# Nanobody designs against PqqD

The target was coenzyme PQQ synthesis protein D (PqqD) from Amycolatopsis xylanica.

Target sequence: MTMRLHADVSTAVTDYGTIMLDERSGRYWQLSPVGALVVEFLSEGKGIDDAIGSIVERFDVDESRARSDVNAFIGKLRSTGLVRT

Starting nanobody, numbered sequentially along the chain: QVQLVESGGGLVQTGDSLRLSCAASGRTFSANLMGWFRQAPGKERELVAAILSFNGITYYADFAKGRFTISRDNAKNMLYLRMSSLKPEDTAVYYCAASSSWLTSVEEEWFDYWGQGTQVTVSS

Modelled complex:
Amino acid sequence: MTMRLHADVSTAVTDYGTIMLDERSGRYWQLSPVGALVVEFLSEGKGIDDAIGSIVERFDVDESRARSDVNAFIGKLRSTGLVRT
Amino acid sequence: QVQLVESGGGLVQTGDSLRLSCAASGRTFSANLMGWFRQAPGKERELVAAILSFNGITYYADFAKGRFTISRDNAKNMLYLRMSSLKPEDTAVYYCAASSSWLTSVEEEWFDYWGQGTQVTVSS
Repeated sequence: MTMRLHADVSTAVTDYGTIMLDERSGRYWQLSPVGALVVEFLSEGKGIDDAIGSIVERFDVDESRARSDVNAFIGKLRSTGLVRT
Repeated sequence: QVQLVESGGGLVQTGDSLRLSCAASGRTFSANLMGWFRQAPGKERELVAAILSFNGITYYADFAKGRFTISRDNAKNMLYLRMSSLKPEDTAVYYCAASSSWLTSVEEEWFDYWGQGTQVTVSS
């Protein structure tokens, strides 16, 4: 099952990092560099496993740690209504 | 997993300065957002200031702008709040808070870890 950003959710790269904007509510959030990488994968229609693989490679963390952190992050995106199936 | 311990509170007079400290420890201290909240008697807890760990961007409540400075010492795992020109209205319990999430906001619900609080009392 592939997860995607909600149609009314966008991202913007600023001088100070990446933000996510929910255009429905006008709320915005800051993304860490690792979070921004995951969101980029989701916006490209790629799976969570691809994102985990990239994190392990780029940030020198073990897969189990990366998987746990990605799953927690996806949980927050889902509970906040920022992603769709 | 993350423990936060505040210190530096106390009784001061109007116009005084005070520096609050927050020691952070734990496995996931690479928290993306840390901040200070305060709660005066009979009021809701409110944001004072916050700082993003990865780029140092700061956020301040309107009442704190120009008077308070948030800073972080990553090497010591310390968060600071320097408060100057203190007023009786600043009397509150001050809480250190942190979020370990890659998605974060300055709203209280996005902070996962909280200290016990330190009392600041500003007399006339």

All structures and binding effects described here were computed, and none was measured.

## The CDR loops across the target face

The first candidate combined N32Y, L52R, S53W and I57P, and was disfavored by the calculation. In the incumbent, the best design so far, binder Asn32, Leu52 and Ile57 rested on target Ser32, Gln30 and Tyr16 respectively, while Ser53 had no stable partner. The variant had no reliable pose, so added bulk, new charge and proline's backbone constraint could not be told apart as causes.

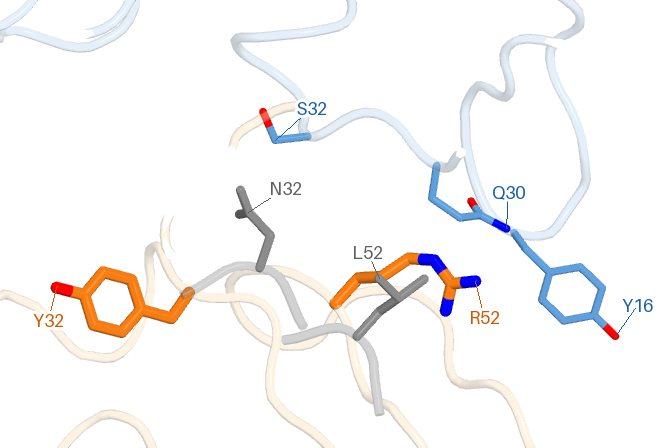
L52R and N32Y near target Tyr16, Gln30 and Ser32, with old side chains gray, new ones orange and target residues blue. Dashes in these pictures mark polar contacts in a single prediction; the text counts only contacts that most of the models share.

The calculation also disfavored R27W, F54Y, W110F and D112I together. Replacing binder Arg27 removed a like charge beside target Arg65, but also changed a side chain that packed against it. The other swaps altered binder Phe54 on target Leu31, Ser32 and Pro33, shrank binder Trp110 on target Trp29, Lys76 and Thr80, and removed an acid near target Lys76. No dependable complex emerged to separate these effects.

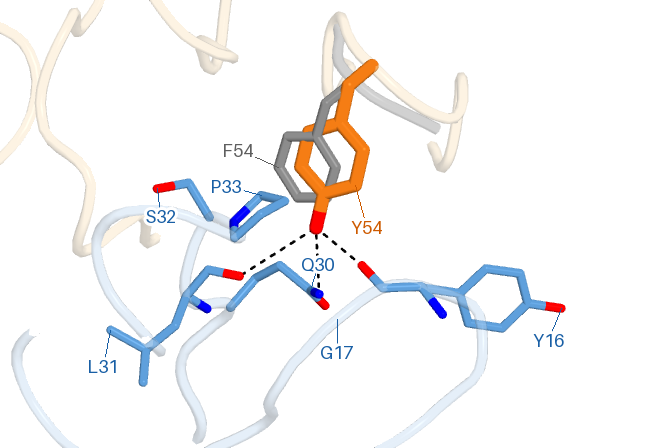
F54Y beside target Tyr16, Gly17 and Gln30 through Pro33.

L103F, S105T, W110P and D112Y, all in CDR3, made another disfavored candidate. Binder Leu103 had nestled among target Trp29, Leu31, Phe73, Leu77 and Leu82, whereas Ser105 and Asp112 only grazed the target. A rigid ring at 103 or the missing indole at 110 could have spoiled the hydrophobic fit, though the pose was too uncertain to tell.

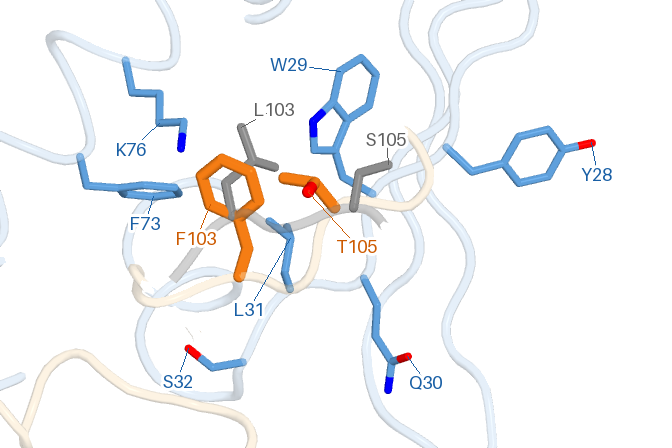
L103F and S105T with target Tyr28 through Ser32, Phe73 and Lys76.

With R27E, N32H, T104N and W110M, the calculation again preferred the incumbent. Glutamate at binder position 27 might have complemented target Arg65, but it arrived with the loss of Trp110's ring and changes at Asn32 and Thr104, the latter bonded backbone to backbone with target Gln30. The model could not place this variant with confidence.

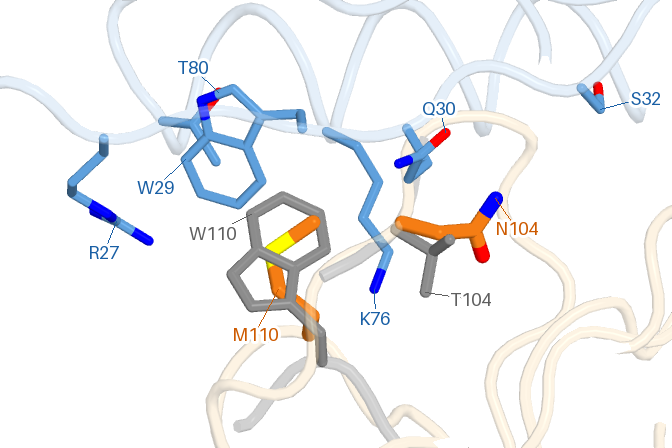
W110M and T104N with target Arg27, Trp29, Gln30, Ser32, Lys76 and Thr80.

## CDR2 beside the target's Pro33

F54L alone was disfavored. Binder Phe54 had covered target Leu31, Ser32 and Pro33, where a strand gives way to a helix. Leucine kept the hydrophobicity but gave no settled pose, suggesting that a flat ring mattered, as it often does against proline.

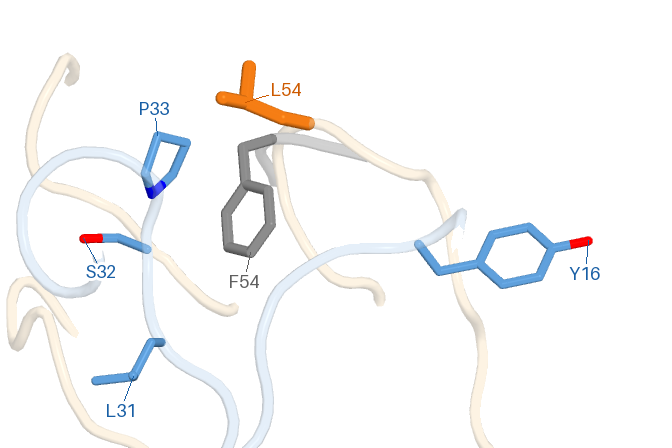
F54L facing target Tyr16, Leu31, Ser32 and Pro33.

The calculation likewise disfavored F54A. A methyl group could hardly span the same patch, and the binder's placement was again uncertain.

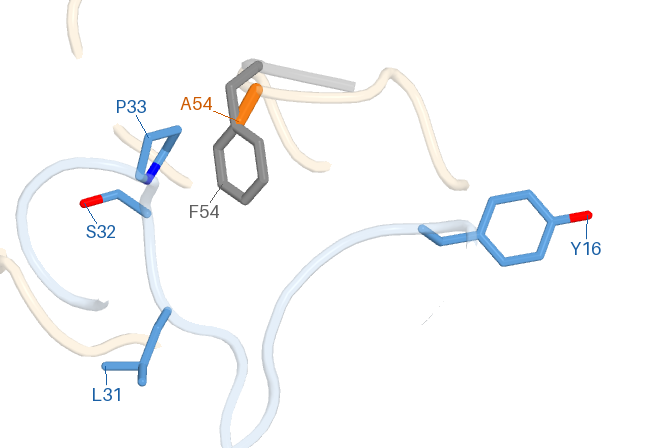
F54A laid onto the earlier design's pose, near target Tyr16, Leu31, Ser32 and Pro33.

F54S, too, fell below the incumbent. Its small polar side chain yielded no trustworthy pose, consistent with a need for a broad aromatic surface here.

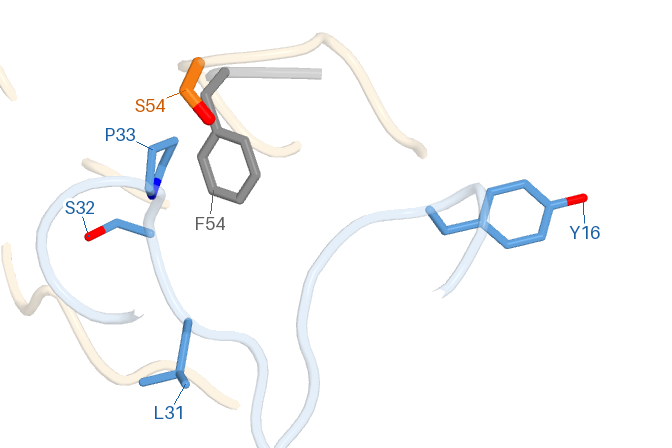
F54S next to target Tyr16, Leu31, Ser32 and Pro33.

## The rim at the target's Lys76 and Ser32

D112Y on its own was disfavored by the calculation. Binder Asp112, in CDR3, had only brushed target Lys76, and the tyrosine variant could not be placed reliably. Lost charge attraction was one possibility, but so faint a contact did not explain the result.

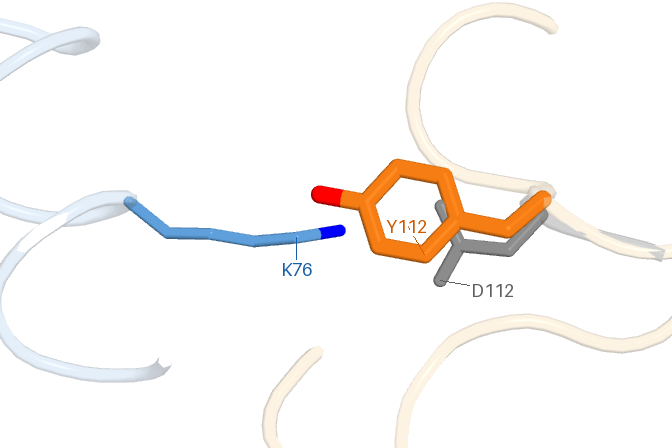
D112Y laid onto the earlier design's pose, near target Lys76.

The calculation was essentially indifferent to N32I, and the incumbent stayed. Binder Asn32, in CDR1, had leaned on target Ser32. Isoleucine brought no evident gain beside that polar residue, although the uncertain pose left its contacts unknown.

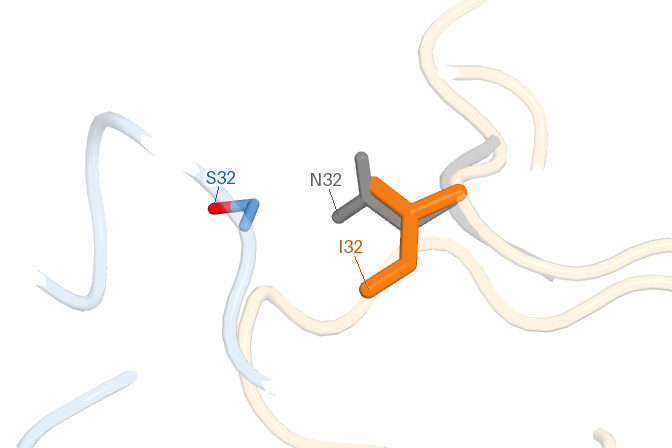
N32I beside target Ser32.

## CDR3 along the target's strand

T104L was strongly favored by the calculation and became the incumbent. Like threonine, binder Leu104 formed a backbone hydrogen bond with target Gln30, but it also packed against that residue. The longer nonpolar side chain probably covered glutamine's methylene groups and sheltered the backbone pairing. The gain came even though binder Phe54 and Leu103 both lost contact with target Leu31.

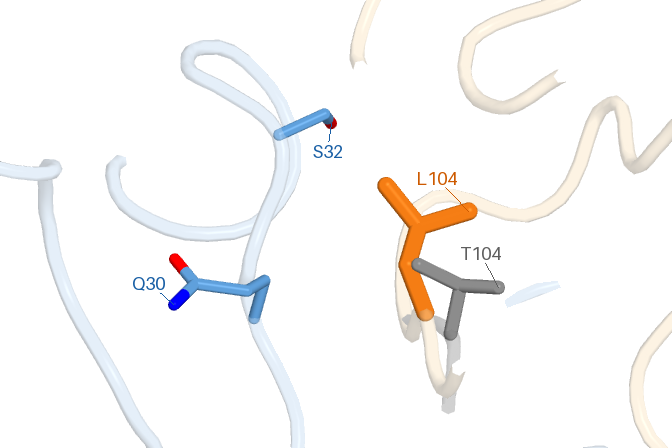
T104L with target Gln30 and Ser32.

Added to that design, S105E was heavily disfavored. Where binder Ser105 had scarcely reached target Trp29, glutamate packed on it, hydrogen-bonded to it and formed a salt bridge with target Arg27. However, binder Glu107 lost its own bridge to that arginine, and binder Tyr59 lost a hydrogen bond to target Gln30. The new acid seemed to displace existing interactions rather than add to them.

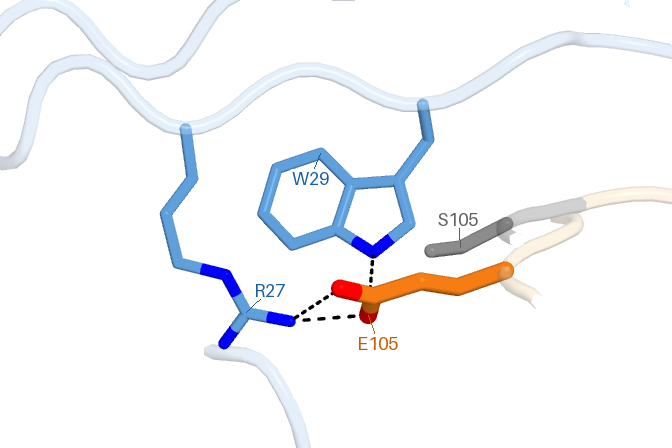
S105E with target Arg27 and Trp29.

The calculation came down hard against S105Y as well. No credible pose was found for the ring beside target Trp29. Together with the glutamate result, this suggested little tolerance for a large side chain at binder position 105.

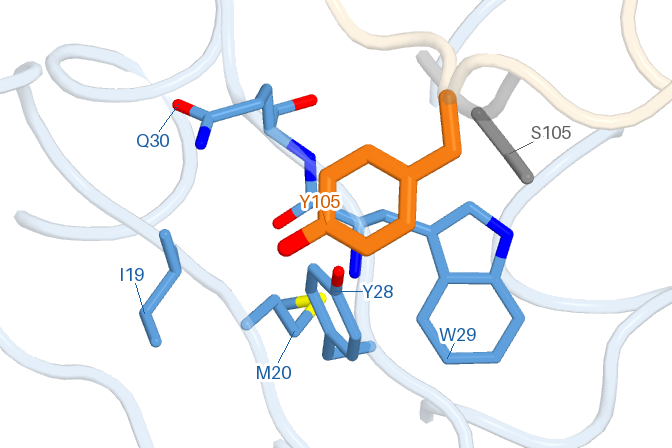
S105Y laid onto the earlier design's pose, near target Ile19, Met20, Tyr28, Trp29 and Gln30.

## The target's helices and Tyr16 loop

The pair I57K and W102F was strongly disfavored. Binder Ile57 had lain against target Tyr16. Binder Trp102 had bonded to the backbone of target Ser32 and packed on Ser32, Val34, Gly35, Asp69, Val70 and Phe73. Without a firm pose, the loss could not be assigned to either swap.

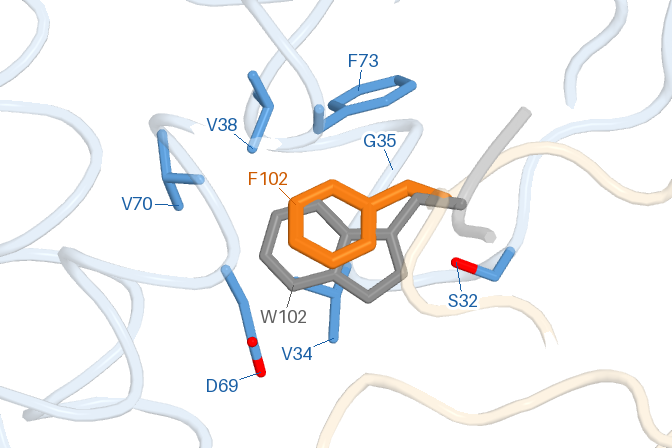
W102F among target Ser32, Val34, Gly35, Val38, Asp69, Val70 and Phe73.

A candidate carrying R27I, I57P, L103F and S105A was also disfavored by a wide margin. It altered the binder's contacts with target Arg65, Tyr16 and the hydrophobic patch around Trp29 and Phe73, and its placement was unresolved. I57P and L103F had each appeared in a disfavored combination before, but neither was tested alone.

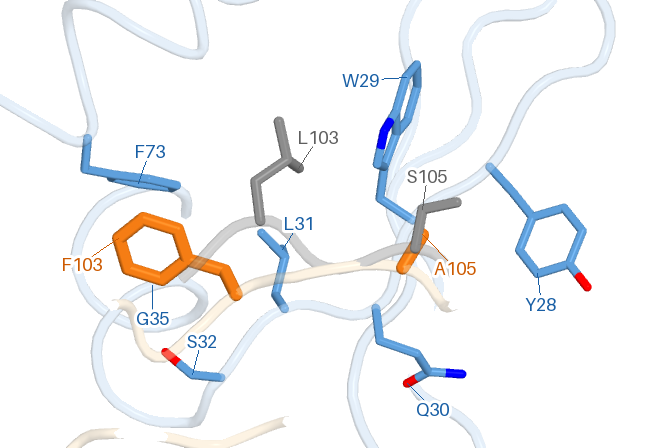
L103F and S105A laid onto the earlier design's pose, near target Tyr28 through Ser32, Gly35 and Phe73.

A31I with I57K was favored by the calculation, and both swaps were carried forward. Binder position 31 made no lasting target contact before or after. Binder Lys57 packed on target Tyr16 as isoleucine had, a role that suits lysine's long aliphatic stem. Elsewhere, binder Leu103 gained contact with target Lys76, while Tyr59 lost its bond to target Gln30. These shifts did not clearly explain the gain, but lysine at 57 was evidently acceptable in this setting.

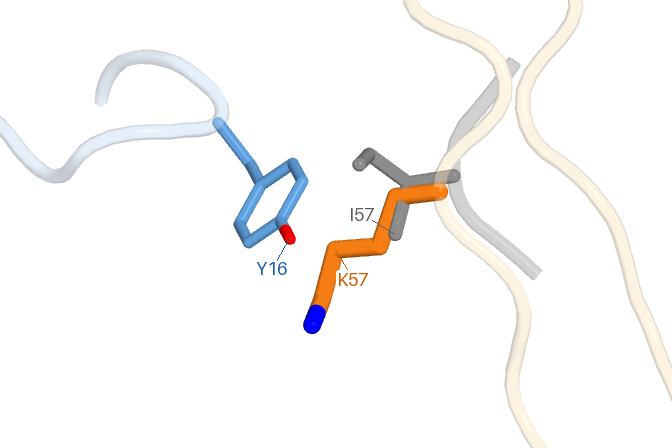
I57K beside target Tyr16.

The calculation favored F54W, N55S, S100T and W102F together, making this candidate the incumbent. Binder Trp54 packed on target Leu31, Ser32 and Pro33, where phenylalanine had most recently touched Gln30, Ser32 and Pro33. It also hydrogen-bonded to the backbone of target Tyr16, which an indole NH can do and phenylalanine's ring cannot. Binder Asn55 had supplied such a bond, and Ser55 now simply packed on Tyr16.

Binder Phe102 kept the backbone bond and packing partners of Trp102, Thr100 remained without a steady contact, and Tyr59 regained its bond to target Gln30. No single swap could be credited. Since this design held both Lys57 and Phe102, their earlier poor showing as a pair apparently depended on the surrounding sequence.

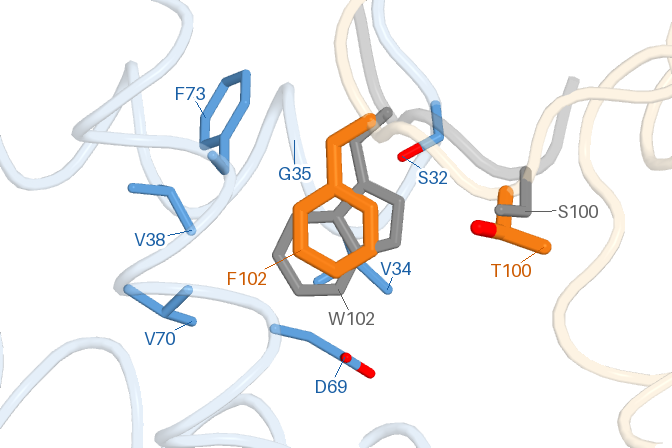
W102F and S100T with target Ser32, Val34, Gly35, Val38, Asp69, Val70 and Phe73.

## The interface as a whole

That candidate was the best overall, carrying A31I, F54W, N55S, I57K, S100T, W102F and T104L. It was strongly favored over the start, and its predicted interface was confident.

Final sequence: QVQLVESGGGLVQTGDSLRLSCAASGRTFSINLMGWFRQAPGKERELVAAILSWSGKTYYADFAKGRFTISRDNAKNMLYLRMSSLKPEDTAVYYCAASTSFLLSVEEEWFDYWGQGTQVTVSS

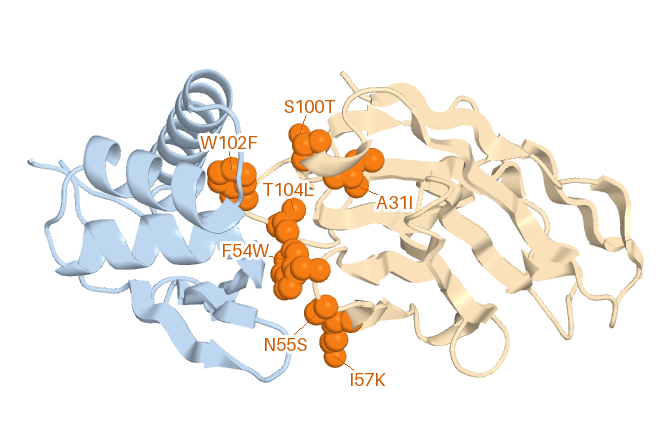
The final complex, with the target pale blue, the binder pale orange and side chains that differ from the start as orange spheres.

The predictions favored a CDR3 that paired its backbone with target Ser32 and Gln30 through binder positions 102 and 104. Position 102 held an aromatic ring against the target's helices, Leu103 met target Trp29, Phe73, Leu77 and Leu82, and leucine at 104 gave the one gain traceable to a single swap. Binder Trp110 covered target Trp29, Lys76 and Thr80, and Glu107 paired with target Arg27.

In CDR2, the predictions favored a large aromatic at 54 over target Pro33, supported by Ser55 and Lys57 on target Tyr16, and Leu52 and Tyr59 on target Gln30. In CDR1, binder Arg27 and Phe29 packed on target Arg65, with the arginine's like charge perhaps offset by a salt bridge to target Asp69.

The clearest swaps to avoid were leucine, alanine or serine at binder position 54, glutamate or tyrosine at 105, and tyrosine at 112. Replacements at 27, 52, 53, 103 and 110 appeared only in disfavored combinations, so their individual effects remained unknown.